# Tuning a nanobody against a DUF2019 domain-containing protein

The starting design is a 126-residue nanobody (VHH) that finds no convincing resting place on its target, a DUF2019 domain-containing protein from Bacillota. All structures here are modeled, and every effect on binding is computed rather than measured.

Target sequence: MNKDMIELIEEFIENAIIHGKATYDGDYKRGNKAGDKLFEICQMMKENIGLAQNMLDILLCNDEPNVKIWACSIALDMGYKVIEVEKMLRKLSEMPEIGILGFDAKMILETMDKL

Starting nanobody: DVQLVESGGGLVQAGGSLRVSCAASGRTESLNAMGWFRQAPGKEREFVAAIIWDDGSTYYADSVKGRFTISRDSAKNTVYLQMNSLKPEDTAVYYCAAGRTFRLGGFVILTQAQYWGQGTQVTVSS

In silico complex, binder last:
Amino acid sequence: MNKDMIELIEEFIENAIIHGKATYDGDYKRGNKAGDKLFEICQMMKENIGLAQNMLDILLCNDEPNVKIWACSIALDMGYKVIEVEKMLRKLSEMPEIGILGFDAKMILETMDKL
Amino acid sequence: DVQLVESGGGLVQAGGSLRVSCAASGRTESLNAMGWFRQAPGKEREFVAAIIWDDGSTYYADSVKGRFTISRDSAKNTVYLQMNSLKPEDTAVYYCAAGRTFRLGGFVILTQAQYWGQGTQVTVSS
Repeated sequence: MNKDMIELIEEFIENAIIHGKATYDGDYKRGNKAGDKLFEICQMMKENIGLAQNMLDILLCNDEPNVKIWACSIALDMGYKVIEVEKMLRKLSEMPEIGILGFDAKMILETMDKL
Repeated sequence: DVQLVESGGGLVQAGGSLRVSCAASGRTESLNAMGWFRQAPGKEREFVAAIIWDDGSTYYADSVKGRFTISRDSAKNTVYLQMNSLKPEDTAVYYCAAGRTFRLGGFVILTQAQYWGQGTQVTVSS
């Protein structure tokens, strides 16, 4: 795993954790900043499919719910591991202990059903 | 940066109605979803309603279906939440939220809200 990909993965994870906590706390300034960074990383992933798939193979295995949710969203958008990702989202949507993040997983699934 | 400003909160009797508004300003051109969350004292923040800007599709939490209506005014970059048949259980701070969507290959994926307002208090007295 090269140094640039490792740094992108670490930045993705850090910002997804910050974004998730900010959602719970209502800390809109910190949450908005983290979300902007995540969108930047997602854009870089869309421009390099090989990098994106390598990153997703690691990110989808992360234990943090919000990291999984962001990674699942990107994977679905790219058509990568769609069956596995759908199963992950269903599991997350049924976990009451993660609160609002579980509802975000349910919303992603409902958007898929309308397509 | 995007700024979200809520207004219209207040005190209302049970069974009454209230409309809250959220105006978006700043760099809004990439935002595609807006909605409402709420947080009651001692409870976690929960989803209330959302609207997809491009096609007007709406989504509601089960607890508010049939009582609340989300709508938009595209000219003002504003969403509204009309809350009817209010119950004491609806008492909460209501937060406006907005997010960017990924629109590749025809998918509309509503990720977690990226931007949040400061909230507006809604209090329903019995």

Residues are numbered sequentially along each chain, without an antibody numbering scheme.

## Mutant 1: phenylalanine in place of Arg103

This CDR3 mutation is predicted to leave affinity about unchanged. Trading a positive charge for an aromatic ring yields no reliable pose, so the starting design remains the running best.

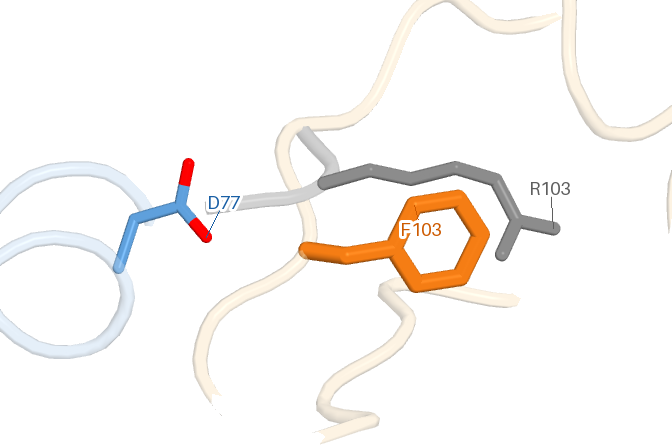
Phenylalanine in place of Arg103 beside target Asp77, with the old side chain gray, the new one orange and target residues blue. Here and below, any dashes link polar atoms that lie close in one sampled model; the discussion ignores those that don't recur across predictions.

## Mutant 2: phenylalanine in place of Gly106, valine in place of Phe107, arginine in place of Ile109

These CDR3 mutations are expected to leave binding much as it is. The nanobody's placement is still uncertain, and they are set aside.

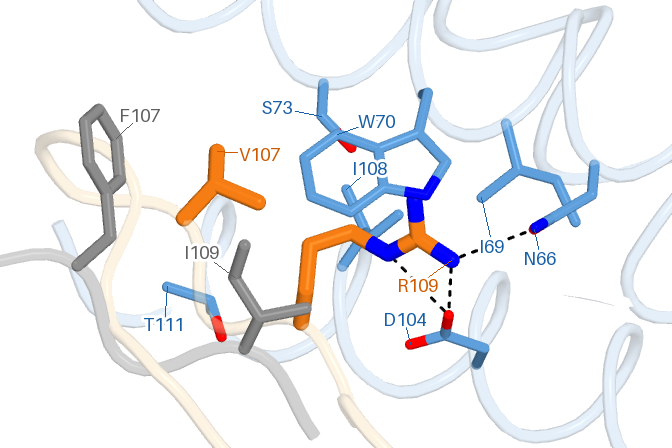
Val107 and Arg109 with target Trp70, Ser73 and Asp104, the old binder overlaid on the new pose.

## Mutant 3: tryptophan in place of Phe107, isoleucine in place of Val108, aspartate in place of Tyr115

This mutant is likely on par with the running best. Enlarging two hydrophobic CDR3 residues and adding an acid leaves no trustworthy contacts to interpret, and none is kept.

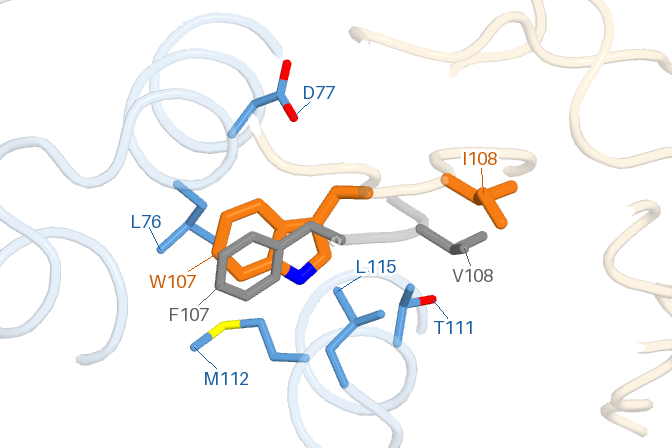
Trp107 and Ile108 with target Thr111, Met112 and Leu115.

## Mutant 4: glycine in place of Gln114

Predicted binding is about level with the running best. Removing this CDR3 side chain does not settle the pose, so glutamine stays.

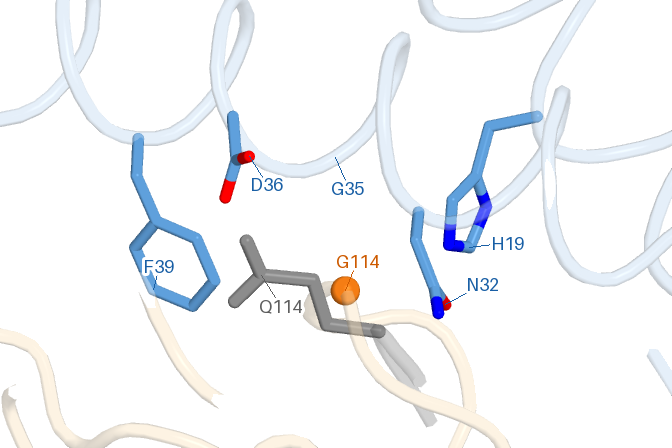
Glycine in place of Gln114 with target His19, Gly35 and Phe39.

## Mutant 5: lysine in place of Phe107, threonine in place of Val108, phenylalanine in place of Gln112

With these mutations in place, the nanobody is predicted to bind far better. A defined pose appears, with CDR3 against the target's helices. Lys107 hydrogen-bonds to the backbone of target Met112 and rests against target Leu115. Thr108 only grazes target Thr111 and Leu115, as Phe112 does target Asp104 and Met107.

Lysine has the firmest contacts, but no mutation can be credited alone. All three enter the running best.

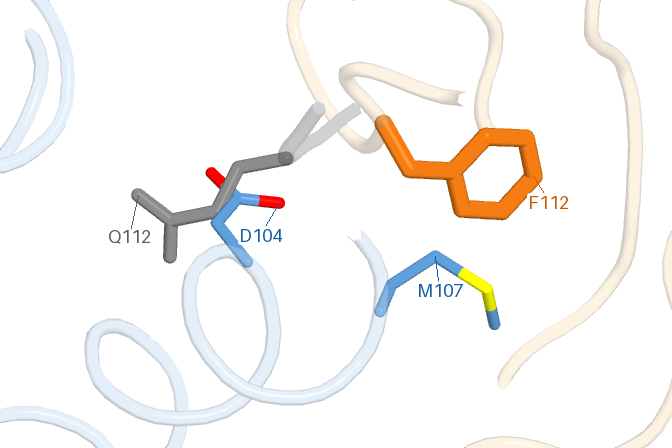
Phenylalanine in place of Gln112 with target Asp104 and Met107, the old binder overlaid on the new pose.

## Mutant 6: valine in place of Phe102, serine in place of Thr108, leucine in place of Gln114

In this mutant, the modeled interaction weakens. Within CDR3, Val102 still meets target Asp77 but loses the ring's contact with Leu76, and Ser108 has no steady partner. Leu114 retains the backbone hydrogen bond to target His19 and the contact with Trp70, adding Gly35 and Phe39. The two smaller side chains may cost more than leucine adds, and the set is dropped.

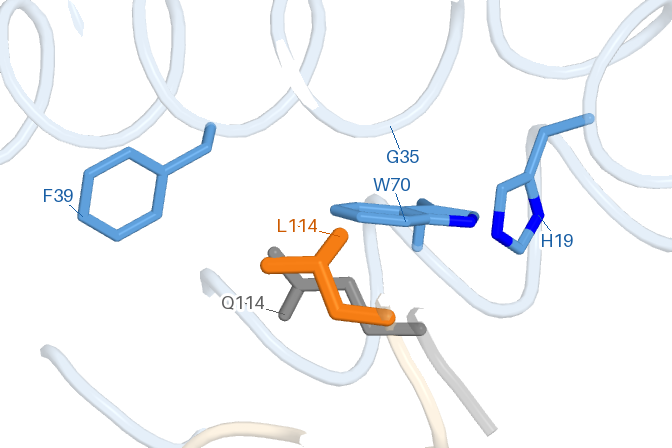
Leucine in place of Gln114 with target His19, Gly35, Phe39 and Trp70.

## Mutant 7: serine in place of Ile109

This mutation lowers predicted affinity. Isoleucine lies against target Ile108 and Met112, whereas serine hydrogen-bonds to the backbone of target Ser73. Neighboring CDR3 contacts shift too, and binder Leu110 loses its backbone bond to target Thr111. New polar contacts apparently cannot replace the hydrophobic packing, so isoleucine stays.

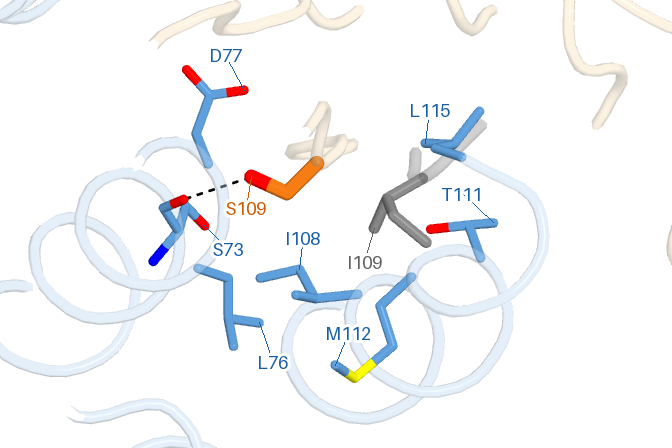
Serine in place of Ile109 with target Ser73, Ile108 and Met112.

## Mutant 8: glutamine in place of Phe102

Glutamine is expected to weaken binding greatly. It hydrogen-bonds to target Ser73 and still touches Asp77, but gives up Leu76, while binder Leu110 again loses its backbone bond. An amide is probably a poor substitute for a nonpolar ring beside leucine, and Phe102 is retained.

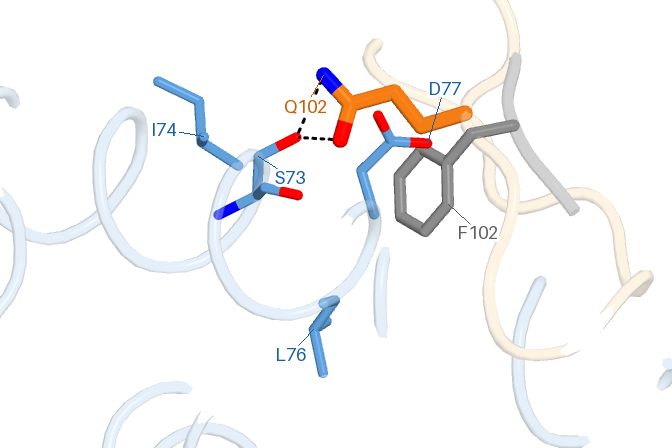
Glutamine in place of Phe102 with target Ser73, Leu76 and Asp77.

## Mutant 9: arginine in place of Phe112

Arginine here likely makes a better binder than the running best. Where phenylalanine only brushes the surface, arginine forms a salt bridge with target Asp104, hydrogen-bonds to Asn66 and lies against His19, Ile69 and Trp70. Its long stem and charged tip seem well matched to a site mixing nonpolar surface with an acid. Arg112 joins the running best.

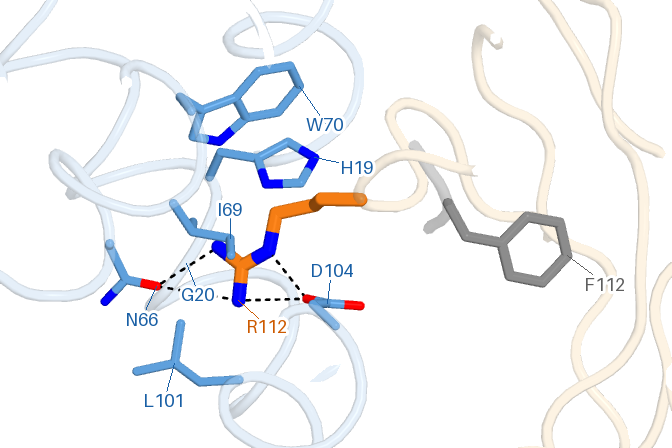
Arginine in place of Phe112 with target His19, Asn66, Trp70 and Asp104.

## Mutant 10: isoleucine in place of Leu104

Predicted binding is far looser than for the running best. Leucine at this CDR3 position packs against target Met112, while isoleucine loses that contact and just skims target Leu76. Binder Lys107 also leaves Met112. Both isomers are hydrophobic, so branching closer to the backbone may spoil the fit. Leucine stays.

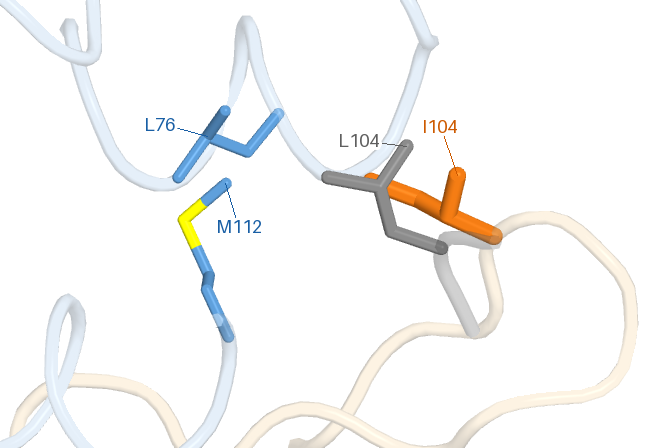
Isoleucine in place of Leu104 with target Leu76 and Met112.

## Mutant 11: methionine in place of Arg27, threonine in place of Ile109, tryptophan in place of Leu110

With these in place, the nanobody is expected to bind far worse. Position 27, in CDR1, has no steady contact either way, and Trp110 preserves leucine's contacts with target Met107 and Thr111. Thr109 keeps target Thr111 but loses Ile108 and Met112, while binder Ala113 loses its backbone bond to target His19. The loss at 109 echoes the serine mutant, though the cause is not isolated. All three are dropped.

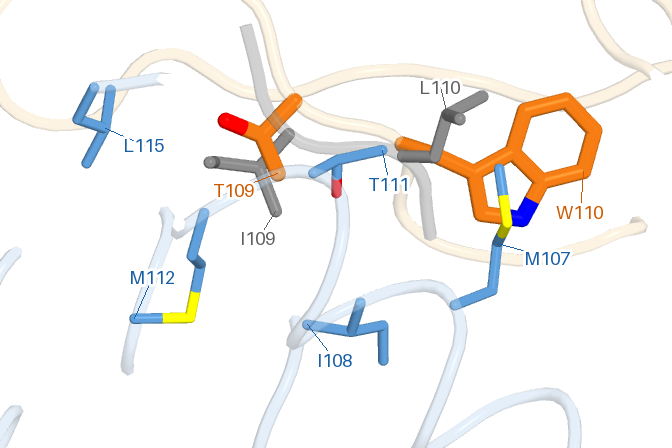
Thr109 and Trp110 with target Met107, Ile108, Thr111 and Met112.

## Mutant 12: leucine in place of Arg100

The modeled interaction is greatly weakened. Arginine, early in CDR3, lies against target Phe39, whereas leucine finds no lasting partner. Binder Leu104 and Lys107 also lose target Met112. Arginine's reach, and perhaps its ability to stack on an aromatic ring, may help seat the loop, and it is kept.

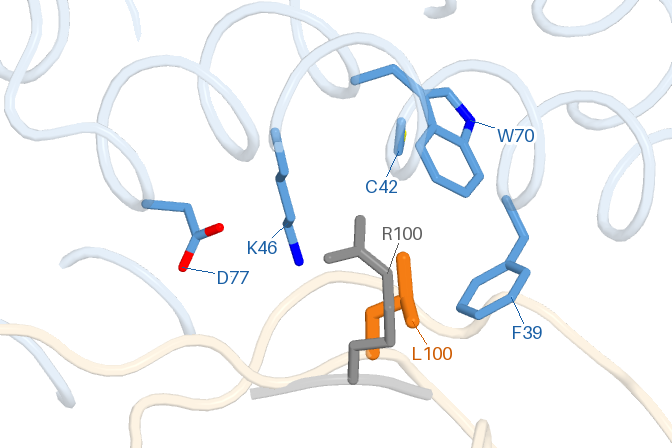
Leucine in place of Arg100 with target Phe39 and Lys46.

## Mutant 13: tyrosine in place of Phe102

This mutation sharply reduces predicted affinity. Tyrosine keeps target Ser73 and Asp77 but, like valine and glutamine, loses Leu76. Binder Leu110 also parts from target Met107. A ring alone seems insufficient, with the added hydroxyl perhaps shifting its position. Phenylalanine stays.

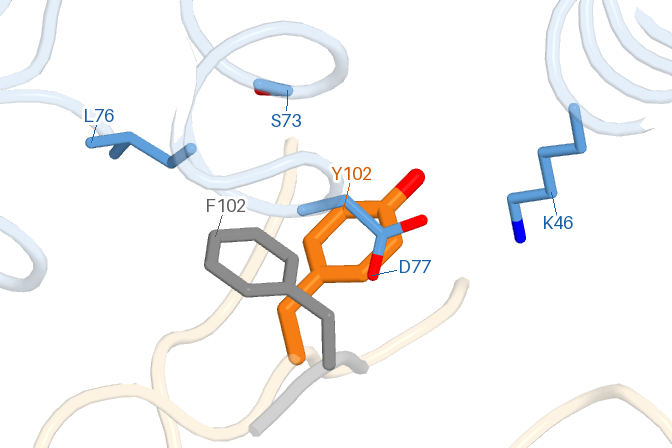
Tyrosine in place of Phe102 with target Ser73, Leu76 and Asp77.

## Mutant 14: phenylalanine in place of Leu110

Phenylalanine is expected to weaken binding substantially. It holds target Thr111, including the backbone bond, but loses Met107, and binder Leu104 and Lys107 slip off target Met112. Tryptophan kept Met107, so bulk alone does not explain that lost contact, though either ring may disturb the neighboring loop. Leucine is retained.

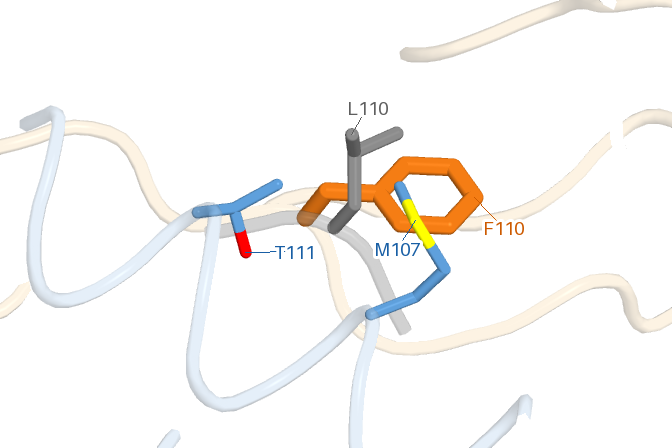
Phenylalanine in place of Leu110 with target Met107 and Thr111.

## Mutant 15: glycine in place of Phe102, glycine in place of Ile109, aspartate in place of Gln114

This is likely a far poorer binder than the running best. The pose is no longer reliable. The glycines remove side chains that covered target Leu76, Ile108 and Met112, and aspartate puts a charge where glutamine met target Gly35 and Trp70. Any of these could contribute, and none is kept.

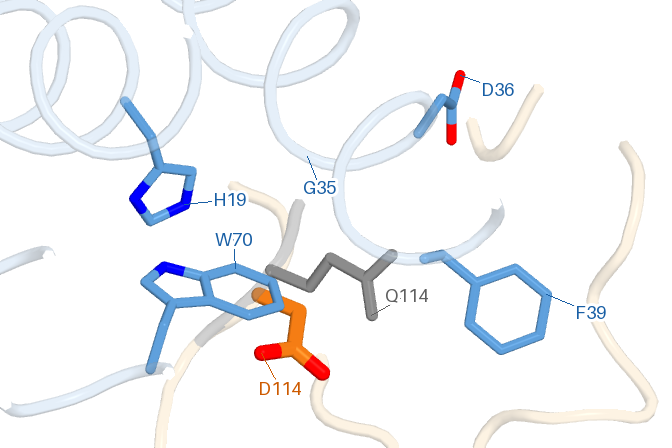
Aspartate in place of Gln114 with target His19, Gly35, Asp36 and Trp70.

## Mutant 16: leucine in place of Gln114

Predicted binding is tighter than for the running best. Leucine gives up glutamine's hydrogen bond to the backbone of target Gly35, but keeps the His19 backbone bond and packing on Gly35 and Trp70, and adds Phe39. Binder Arg100 gains a hydrogen bond to target Gln43. Binder Asp1 gains a backbone bond to target Asp36, although this brings like charges together.

A nonpolar side chain appears to suit this aromatic patch, suggesting that the companion mutations caused the decline in mutant 6. Leu114 is carried forward.

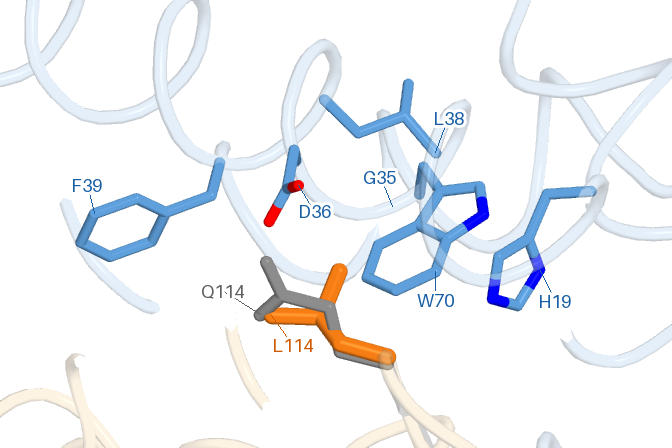
Leucine in place of Gln114 with target His19, Gly35, Phe39 and Trp70.

## The final design

Mutant 16 is the overall best, carrying Lys107, Thr108, Arg112 and Leu114. It has a confidently modeled interface and is predicted to bind far better than the starting design.

Final nanobody: DVQLVESGGGLVQAGGSLRVSCAASGRTESLNAMGWFRQAPGKEREFVAAIIWDDGSTYYADSVKGRFTISRDSAKNTVYLQMNSLKPEDTAVYYCAAGRTFRLGGKTILTRALYWGQGTQVTVSS

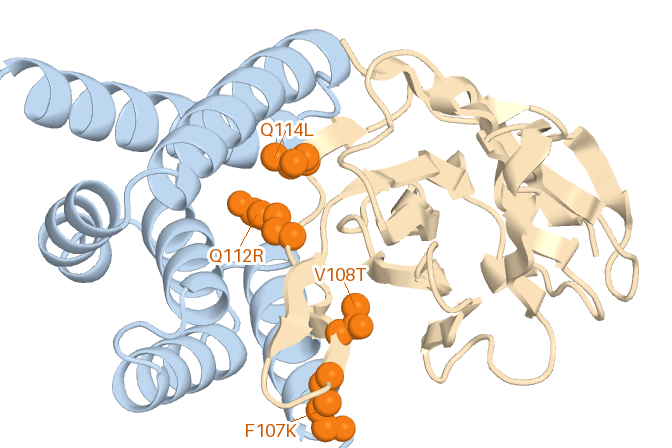
The final complex, with the target pale blue, the binder pale orange and side chains that differ from the start as orange spheres.

## What this target wants

The predictions favor a CDR3 that spreads nonpolar side chains across the target's helices: Phe102 on Leu76, Leu104 on Met112, Ile109 on Ile108 and Met112, Leu110 on Met107, and Leu114 on Phe39 and Trp70. They also favor long, basic side chains at two binder positions, with Arg112 pairing with target Asp104 and Arg100 reaching target Phe39 and Gln43. Binder Lys107 and Thr108 are supported only as part of a group. Framework residues Phe37, Phe47 and Trp116 add aromatic contacts around target Ile100 and Phe103, but are untested by mutation.

The predictions disfavor small or polar replacements at binder positions 102 and 109, an aromatic ring at 110, and leucine at 100. Even tyrosine at 102 and isoleucine at 104 carry large predicted costs, so shape appears to matter alongside hydrophobicity, and a new hydrogen bond need not repay lost packing.